# Designing a minibinder against an antibiotic biosynthesis monooxygenase

The target is an antibiotic biosynthesis monooxygenase from *Siminovitchia fordii*; the chain used here may be one domain of it. The binder is an 89-residue minibinder, and its helices 2 and 3 carry most of the interface. Everything below, structures and rankings alike, was computed; no binding was measured in an assay.

Target sequence: MYIMIRKMVVTEGNAHKVIEQFSKEGIIEKQDGFIDVTVMKEKARRGEETVVAMIRWESEDHWKNWEKSDAHLAGHRAKKEQPKPDYLLRTEVSMYTVQTIKKAAN

Starting binder sequence: GDEEIEKFIKETEKIIEELKKVLEKMKKSGNSDFEKVIKFIKEKFFELLLAIDMIVDPESELYKKLEKVFYKLLDVYFAVKEEREKKKQ

Co-folded model of the target and the binder:
């Protein structure tokens, strides 16, 4: 299991815009090896808001295949002429290989 | 660092110019290995996306340079795919 975490810091009042983007029906959830996306909002800070998208893949190779896919590249091409959102201040990306998952006792 | 990314940008720009020459040869050839070229370009996209993701500030000059190179490569990539589709007919 492979996880990509995208941390996005936005101007105050604009977290919902990023949350909506990750909540909408899209293309990524149809890809081989996509497990899910969890969207999290950091609890209140003054002046800035932080949203984290945690995207889970069955393997690193499934993630690489998505990154190189025509669907992903076409999405980037479509954004070429669009202005960047003025509410996005910083973005940080990190990738993780899942070592273990501790499940609830059930 | 910044110097390594600047070198990567310059090297990638040279590769894009070579790919444009390869595309012109493919247009004149009746039998071209499109899949080998497409695979090569996809690996370059992966490298560029990783490099872009290393840059925290999307307003930095380095980020803007990487994006510019990324979009130049996208133009070449889709031109190669277009030529492949023409040859299939």
């Amino acid at each position: 299991m492979y996880i990509m975490i995208r941390k996005m810091v936005v101007t105050e009042g604009n977290a919902h815009k990023v949350i909506e983007q990750f909540s909408k029906e899209g293309i990524i959830e149809k890809q081989d090896g996509f497990i899910d996306v969890t969207v999290m909002k950091e609890k209140a800070r003054r002046g800035e808001e932080t949203v984290v998208a945690m995207i889970r893949w069955e393997s690193e190779d499934h993630w690489k295949n998505w990154e190189k896919s025509d669907a992903h590249l076409a999405g980037h091409r479509a954004k070429k002429e669009q202005p960047k959102p003025d509410y996005l201040l910083r973005t940080e990306v990190s990738m993780y290989t899942v070592q273990t998952i501790k499940k609830a006792a059930n | 660092g910044d110097e390594e990314i600047e070198k990567f940008i310059k090297e990638t720009e040279k590769i894009i110019e070579e790919l444009k020459k390869v595309l012109e040869k493919m247009k004149k050839s009746g039998n071209s290995d499109f899949e080998k070229v497409i695979k090569f370009i996809k690996e370059k996209f992966f490298e560029l996306l990783l490099a872009i993701d290393m840059i925290v500030d999307p307003e930095s000059e380095l980020y803007k340079k990487l994006e510019k190179v990324f979009y130049k490569l996208l133009d070449v990539y889709f031109a190669v795919k277009e030529e492949r589709e023409k040859k299939k007919q």

The site centers on a target helical surface where greasy and charged residues mix. W63, L73 and H76 offer surfaces to pack on, K64, K68, R77 and K80 bring positive charge, and E67 and D70 bring negative charge. Strand residues R6, R90, T91 and V93 border it, as does K84 in a loop.

In the starting model, binder helix 2 laid F46 across W63, K64, E67 and K68, with L49 on H76 and L50 on W63. Helix 3 placed F70 and L74 over L73 and H76. Charged pairs framed this core: binder K42 and K81 with target D70, E43 with K68, D53 with R6, E67 with K84, and D75 with K80. This design was the first parent, the running best against which each variant was judged.

## 1. F70T + L74W + K81S

This variant changed three helix 3 positions, and its predicted binding was far weaker than the parent's. F70 had packed on target L73 and H76, but T70 made only slight contact with K80. W74 kept L73 and R77 but lost H76, and S81 gave up the salt bridge to D70. Binder E67 gained a salt bridge with K80 while D75 lost its own. A likely reason is that threonine was too small to replace the phenylalanine surface. The parent stayed.

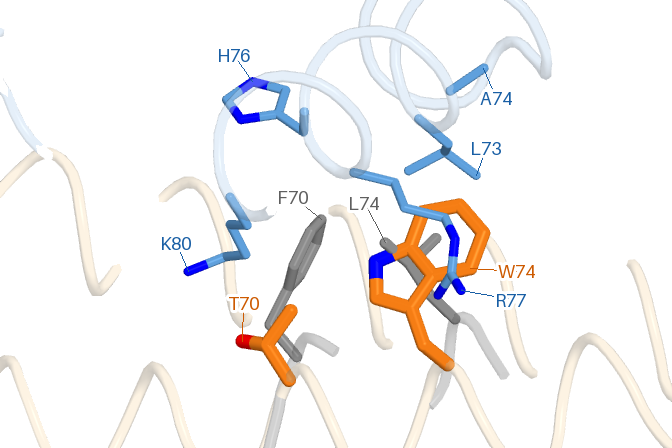
Close-up of F70T and L74W near target L73, A74, H76, R77 and K80, with old side chains gray, new ones orange and target residues blue. Dashes in these pictures mark polar contacts in a single prediction; the description keeps to bonds found in a majority of the models.

## 2. V56K + Y77Q + F78A

With one swap in the loop after helix 2 and two on helix 3, this variant ranked worse than the parent. V56 had packed on target R90 while its backbone hydrogen-bonded with that of T91. K56 kept the backbone pairing and gained a salt bridge with E92, but lost R90. Q77 no longer hydrogen-bonded to D70 and only grazed L73, while A78 lost A74 and R77. The new charge pair probably could not make up for the lost aromatic contacts. The parent was unchanged.

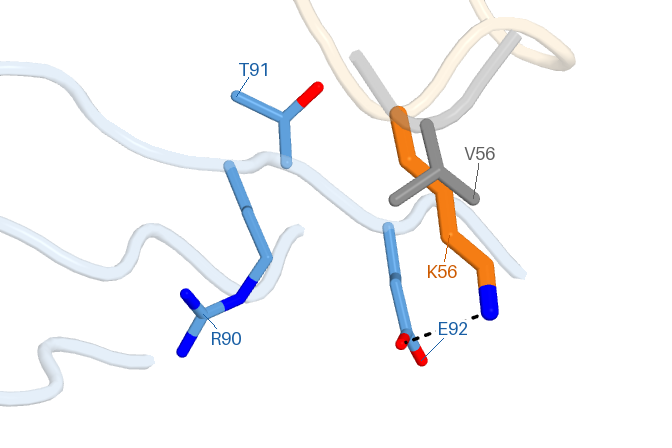
Close-up of V56K near target R90, T91 and E92.

## 3. F46S + D53M

Both swaps sat on helix 2, and together they were predicted to destabilize the complex strongly. F46 had covered W63, K64, E67 and K68; S46 kept only a hydrogen bond to E67. M53 still packed on V93 but lost the salt bridge to R6, though it also removed a negative charge close to target E67. The small, polar serine presumably left much of the aromatic contact unfilled. The parent carried on.

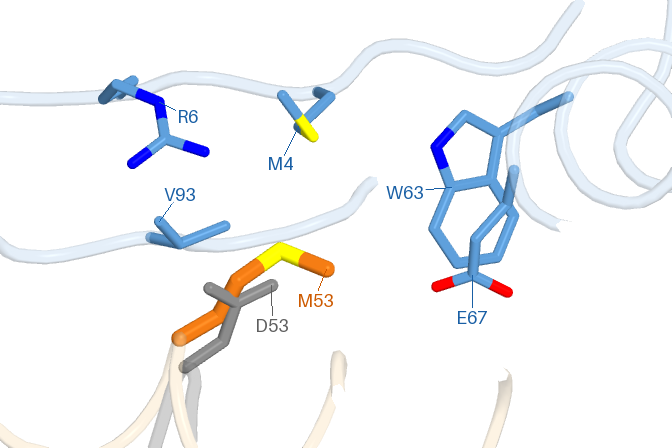
Close-up of D53M near target M4, R6, W63, E67 and V93.

## 4. F46W + E67I + Y77H

This variant put a larger aromatic on helix 2 and changed two helix 3 positions; the predicted effect was strongly negative. W46 still packed on W63, K64 and K68, but no longer on target E67. H77 kept the hydrogen bond to D70 and lost L73. I67 made no steady contact where binder E67 had paired with K84, and an uncharged side chain cannot replace that salt bridge, which may explain part of the loss. The parent remained in place.

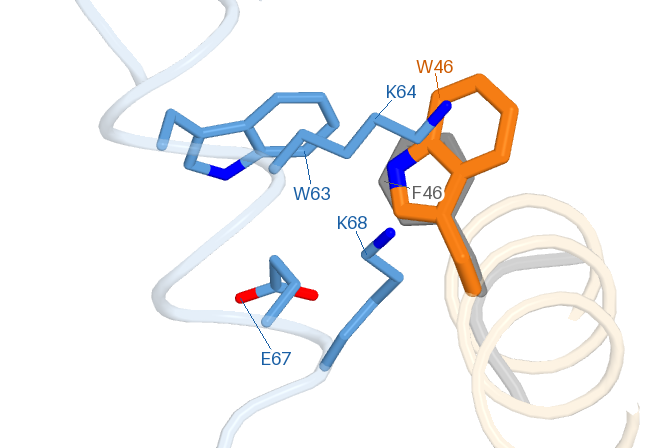
Close-up of F46W near target W63, K64, E67 and K68.

## 5. E43D + F46Y + L50E

All three swaps fell on helix 2, and predicted binding came out weaker than the parent's. D43 kept the salt bridge with target K68. Y46 held on to K64, E67 and K68 but lost W63, and E50 made no steady contact where L50 had also packed on W63. Glutamate's charge probably suited that tryptophan poorly, although the tyrosine swap may have contributed. The parent stood.

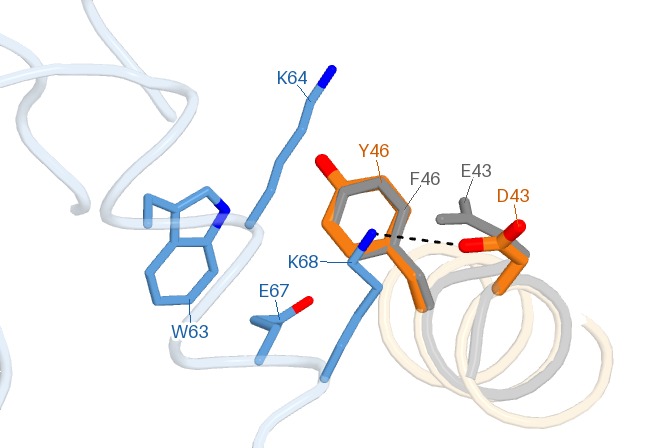
Close-up of E43D and F46Y near target W63, K64, E67 and K68.

## 6. K42N + L49H + L74M

Two helix 2 swaps and one on helix 3 made a variant that ranked far worse. In the parent, K42 packed on K68 and paired with D70, L49 packed on H76, and L74 covered L73, H76 and R77. The new complex was modelled too uncertainly for its contacts to be read. Asparagine cannot supply lysine's positive charge opposite D70, which may have hurt, but the three swaps cannot be separated. The parent was kept.

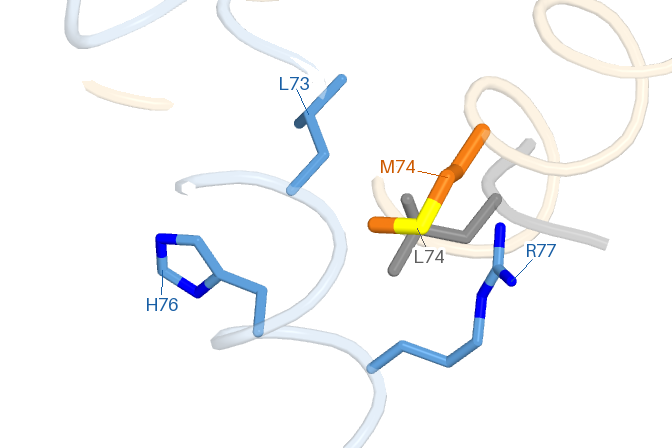
Close-up of L74M near target L73, H76 and R77.

## 7. K42F + Y71F + F78Y

Here K42 on helix 2 and two aromatics on helix 3 were changed, and the complex was predicted to be much less stable. The parent's K42 had paired with D70, Y71 had packed on K80, and F78 had packed on A74 and R77. Again the model gave no dependable placement, so the fate of these contacts is unknown. Losing the lysine charge is one plausible cause. The parent did not change.

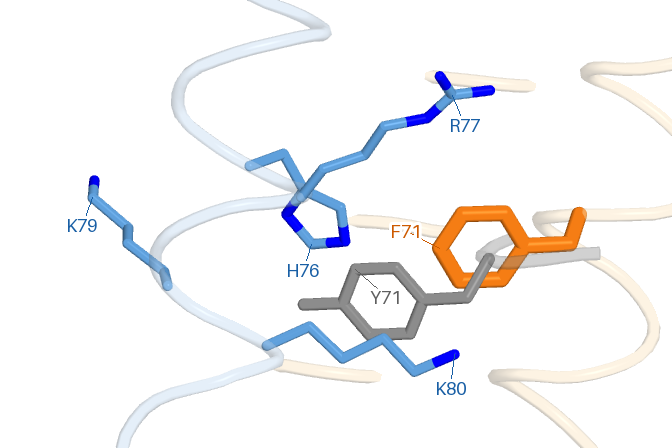
Close-up of Y71F near target H76, R77, K79 and K80.

## 8. L49V + L50I + D57S

This variant reshaped two helix 2 leucines and swapped a loop aspartate; predicted binding was far weaker. V49 lost H76 and merely brushed E67, while I50 made no steady contact in place of L50's packing on W63. S57 lost a contact with L89 that had been slight to begin with. All three side chains at 49 and 50 are greasy, so hydrophobicity alone was apparently not enough; shape probably mattered too. The parent held.

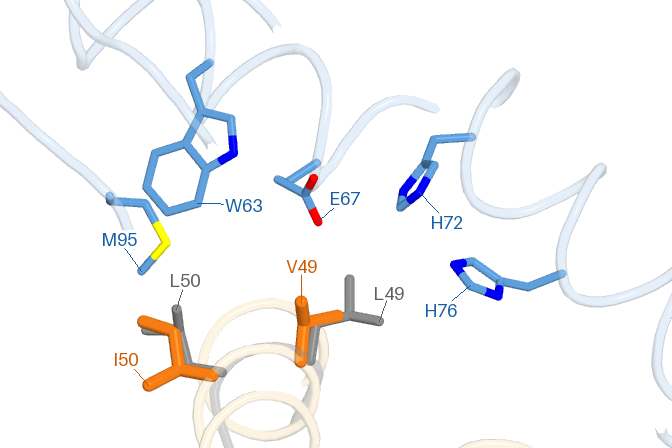
Close-up of L49V and L50I near target W63, E67, H72, H76 and M95.

## 9. E67Q + F70Y + F78R

Three helix 3 swaps gave a variant that ranked far below the parent. The binder also settled in a different pose, so the contacts cannot be compared one for one. In the new arrangement Y70 hydrogen-bonded to Q82, while Q67 and R78 made no steady contact. Gone were binder E67's salt bridge with K84, F70's packing on L73 and H76, and F78's on A74 and R77. Arginine near the basic R77 may have been unwelcome. The parent was retained.

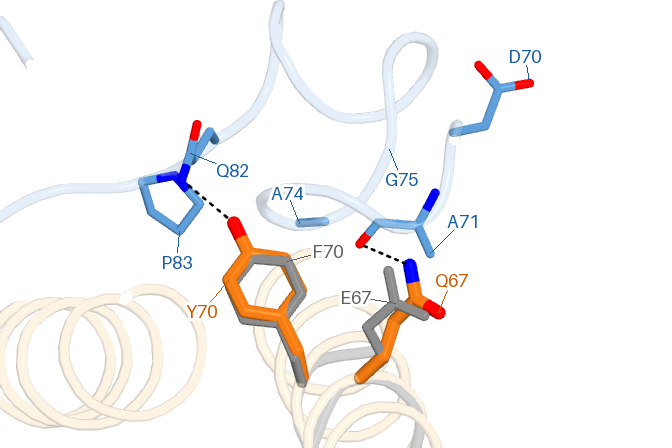
Close-up of E67Q and F70Y, with the old binder laid onto the new pose, near target D70, A71, A74, G75, Q82 and P83.

## 10. D57T + K81A

One loop swap and one near the end of helix 3 left this variant with weaker predicted binding than the parent. T57 lost only a faint contact with L89. A81 lost the salt bridge that K81 had made with D70, the more substantial change. Removing a positive charge from beside an acidic residue is a reasonable explanation, though D57T was not tested apart from it. The parent stayed as it was.

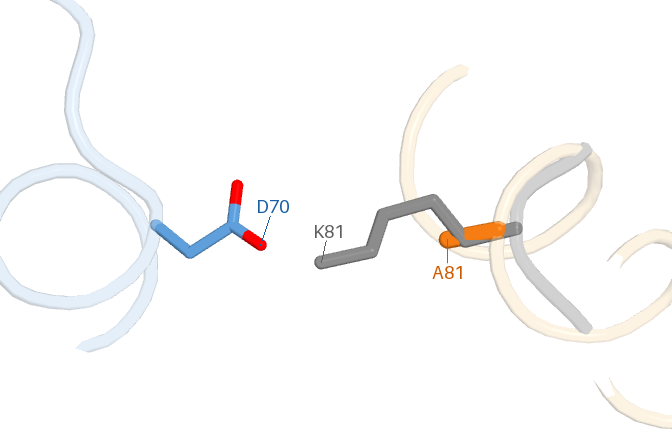
Close-up of K81A near target D70.

## 11. L50M + V56S + Y71F

This variant combined swaps on helix 2, in the loop and on helix 3, and was predicted to stabilize the complex, so it became the new parent. M50 still packed on W63, and F71 still packed on K80. S56 lost V56's packing on R90 but kept the backbone hydrogen bond with T91. Nearby, Y77 packed on D70 instead of L73. These contacts show mostly conservation and do not explain the gain, nor can any one swap be credited with it.

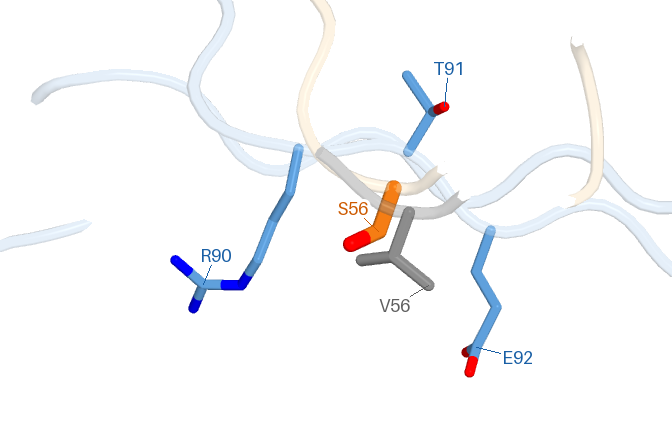
Close-up of V56S near target R90, T91 and E92.

## 12. E59R + V80F

Made on the new parent, this variant changed one loop residue and one on helix 3; it ranked better and became the parent in turn. E59 had made no steady contact, whereas R59 hydrogen-bonded to the backbone of D86 and packed on that residue. P58 also came to pack on L88. Position 80 touched nothing steadily before or after. Arginine's positive charge probably suited acidic D86 better than glutamate's negative one, but V80F's share is unknown.

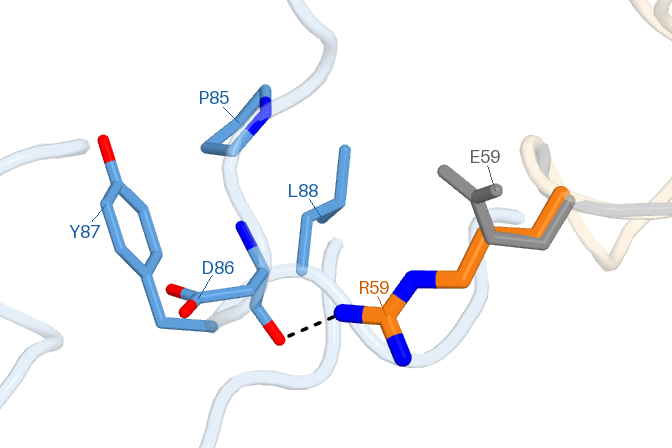
Close-up of E59R near target P85, D86, Y87 and L88.

## 13. L49E + M50L + D53I

With three helix 2 positions altered, this variant's predicted binding was far weaker than the new parent's. E49 hydrogen-bonded to H72 and H76 but came close to target E67, which is also negative. L50 still packed on W63. I53 gained M95 alongside V93 and lost D53's salt bridge to R6. Farther off, F70 lost L73 and P58 lost L88. Repulsion between the two glutamates may have contributed. The parent was not replaced.

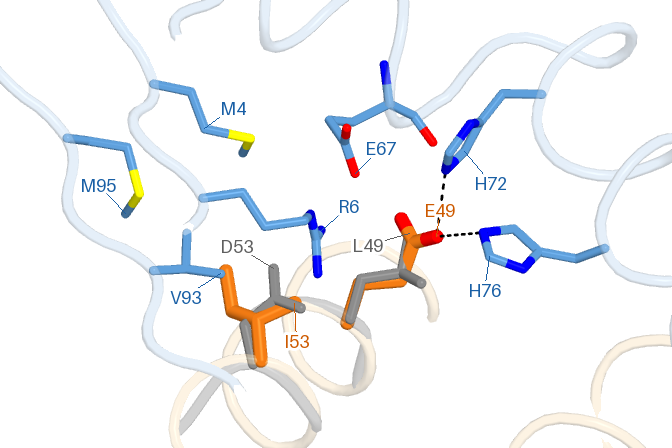
Close-up of L49E and D53I near target M4, R6, E67, H72, H76, V93 and M95.

## 14. F46V + D57Q + Y77T

This variant trimmed one aromatic on each helix and changed a loop residue, with a strongly negative predicted effect. V46 packed only on K68, losing W63, K64 and E67. T77 lost both the hydrogen bond and the packing that Y77 had made with D70. Q57 made only faint contact with L89 and R90, and R59 moved its hydrogen bond from the backbone of D86 to that of L88. Valine was probably too small to span F46's surface. The parent survived.

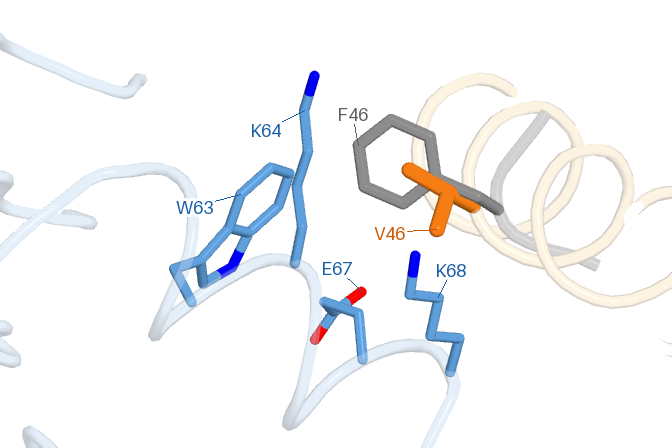
Close-up of F46V near target W63, K64, E67 and K68.

## 15. F70Y + D75E

Two helix 3 swaps were predicted to destabilize the complex strongly. E75 kept the salt bridge with K80 and added one with R77, so charge pairing looked no poorer. Y70, however, packed on H76 alone, losing the L73 contact that F70 had made. Tyrosine's added polarity may have suited this greasy spot poorly, but the two swaps were not separated. The parent carried forward.

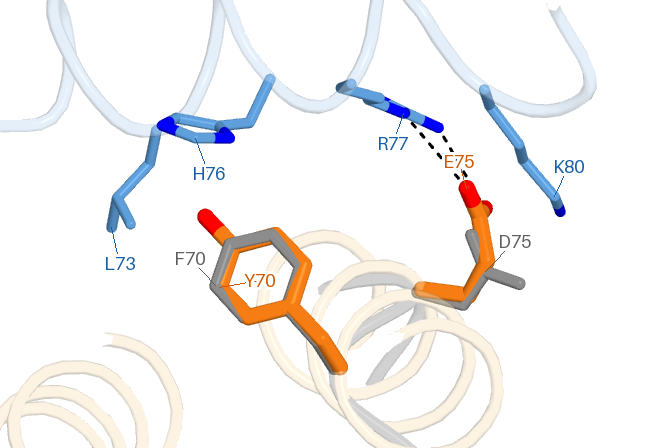
Close-up of F70Y and D75E near target L73, H76, R77 and K80.

## 16. V37S + Y63R + A79G

This variant changed one helix 2 residue and two on helix 3, and ranked about level with the parent, which was kept. Positions 37 and 79 made no steady contact before or after. Y63 had only grazed K84; R63 placed a like charge near it. R59 added a hydrogen bond to the backbone of L88 but lost its packing on D86, and D75 lost its salt bridge with K80. Small gains and losses may have balanced out.

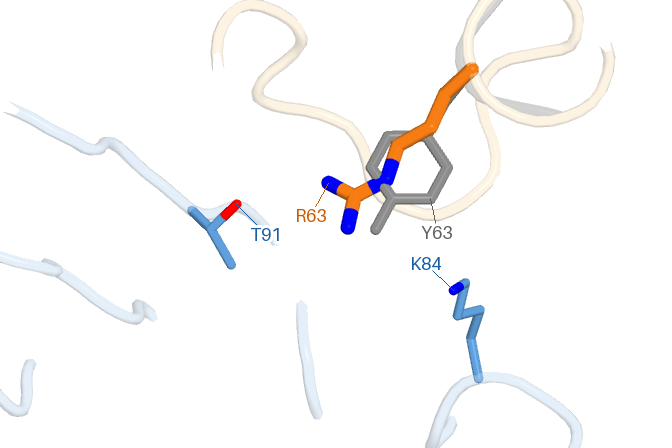
Close-up of Y63R near target K84 and T91.

## The best design

The overall best was the E59R + V80F variant, which also carried L50M, V56S and Y71F. It ranked far better than the starting design, and its interface was modelled with confidence.

Final binder sequence: GDEEIEKFIKETEKIIEELKKVLEKMKKSGNSDFEKVIKFIKEKFFELLMAIDMISDPRSELYKKLEKVFFKLLDVYFAFKEEREKKKQ

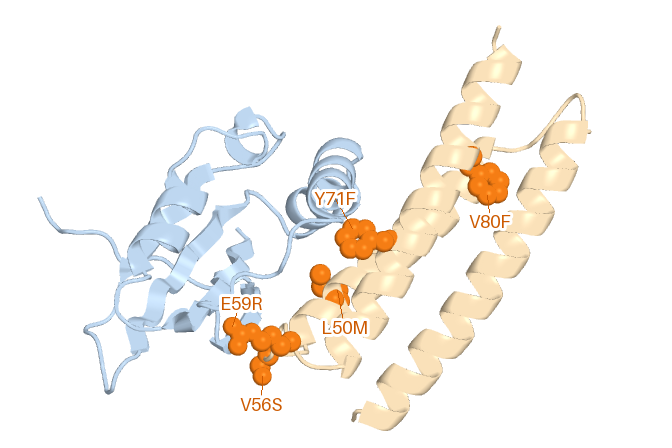
The whole final complex, with the target pale blue, the binder pale orange, and side chains that differ from the start shown as orange spheres.

## What this target wants from a binder

The predictions favor an aromatic and greasy core bordered by matched charges. On helix 2, phenylalanine at 46 is the safest choice for W63, K64, E67 and K68: serine, valine, tyrosine and tryptophan all appeared in weaker variants, though never alone. Leucine at 49 is favored against H76. At 50, methionine or leucine can pack on W63, while glutamate and isoleucine lost that contact.

On helix 3, the predictions favor phenylalanine at 70 and leucine at 74 over L73 and its neighbors. Position 71 accepts phenylalanine on K80. Tyrosine at 77, beside D70, and phenylalanine at 78, beside R77, are worth keeping, although their replacements were always tested in company.

Charge should be matched to the surface: lysines at 42 and 81 facing D70, an acid at 43 facing K68, aspartate at 53 facing R6, and acids at 67 and 75 facing K84 and K80. In the loop, serine at 56 keeps the backbone link to T91, and arginine at 59 reaches D86.

What to avoid is a small or polar residue in the aromatic core, an acid beside target E67, and the loss of a charge that already has a partner. Most swaps were tested together, so these remain leanings of the predictions, best checked one position at a time.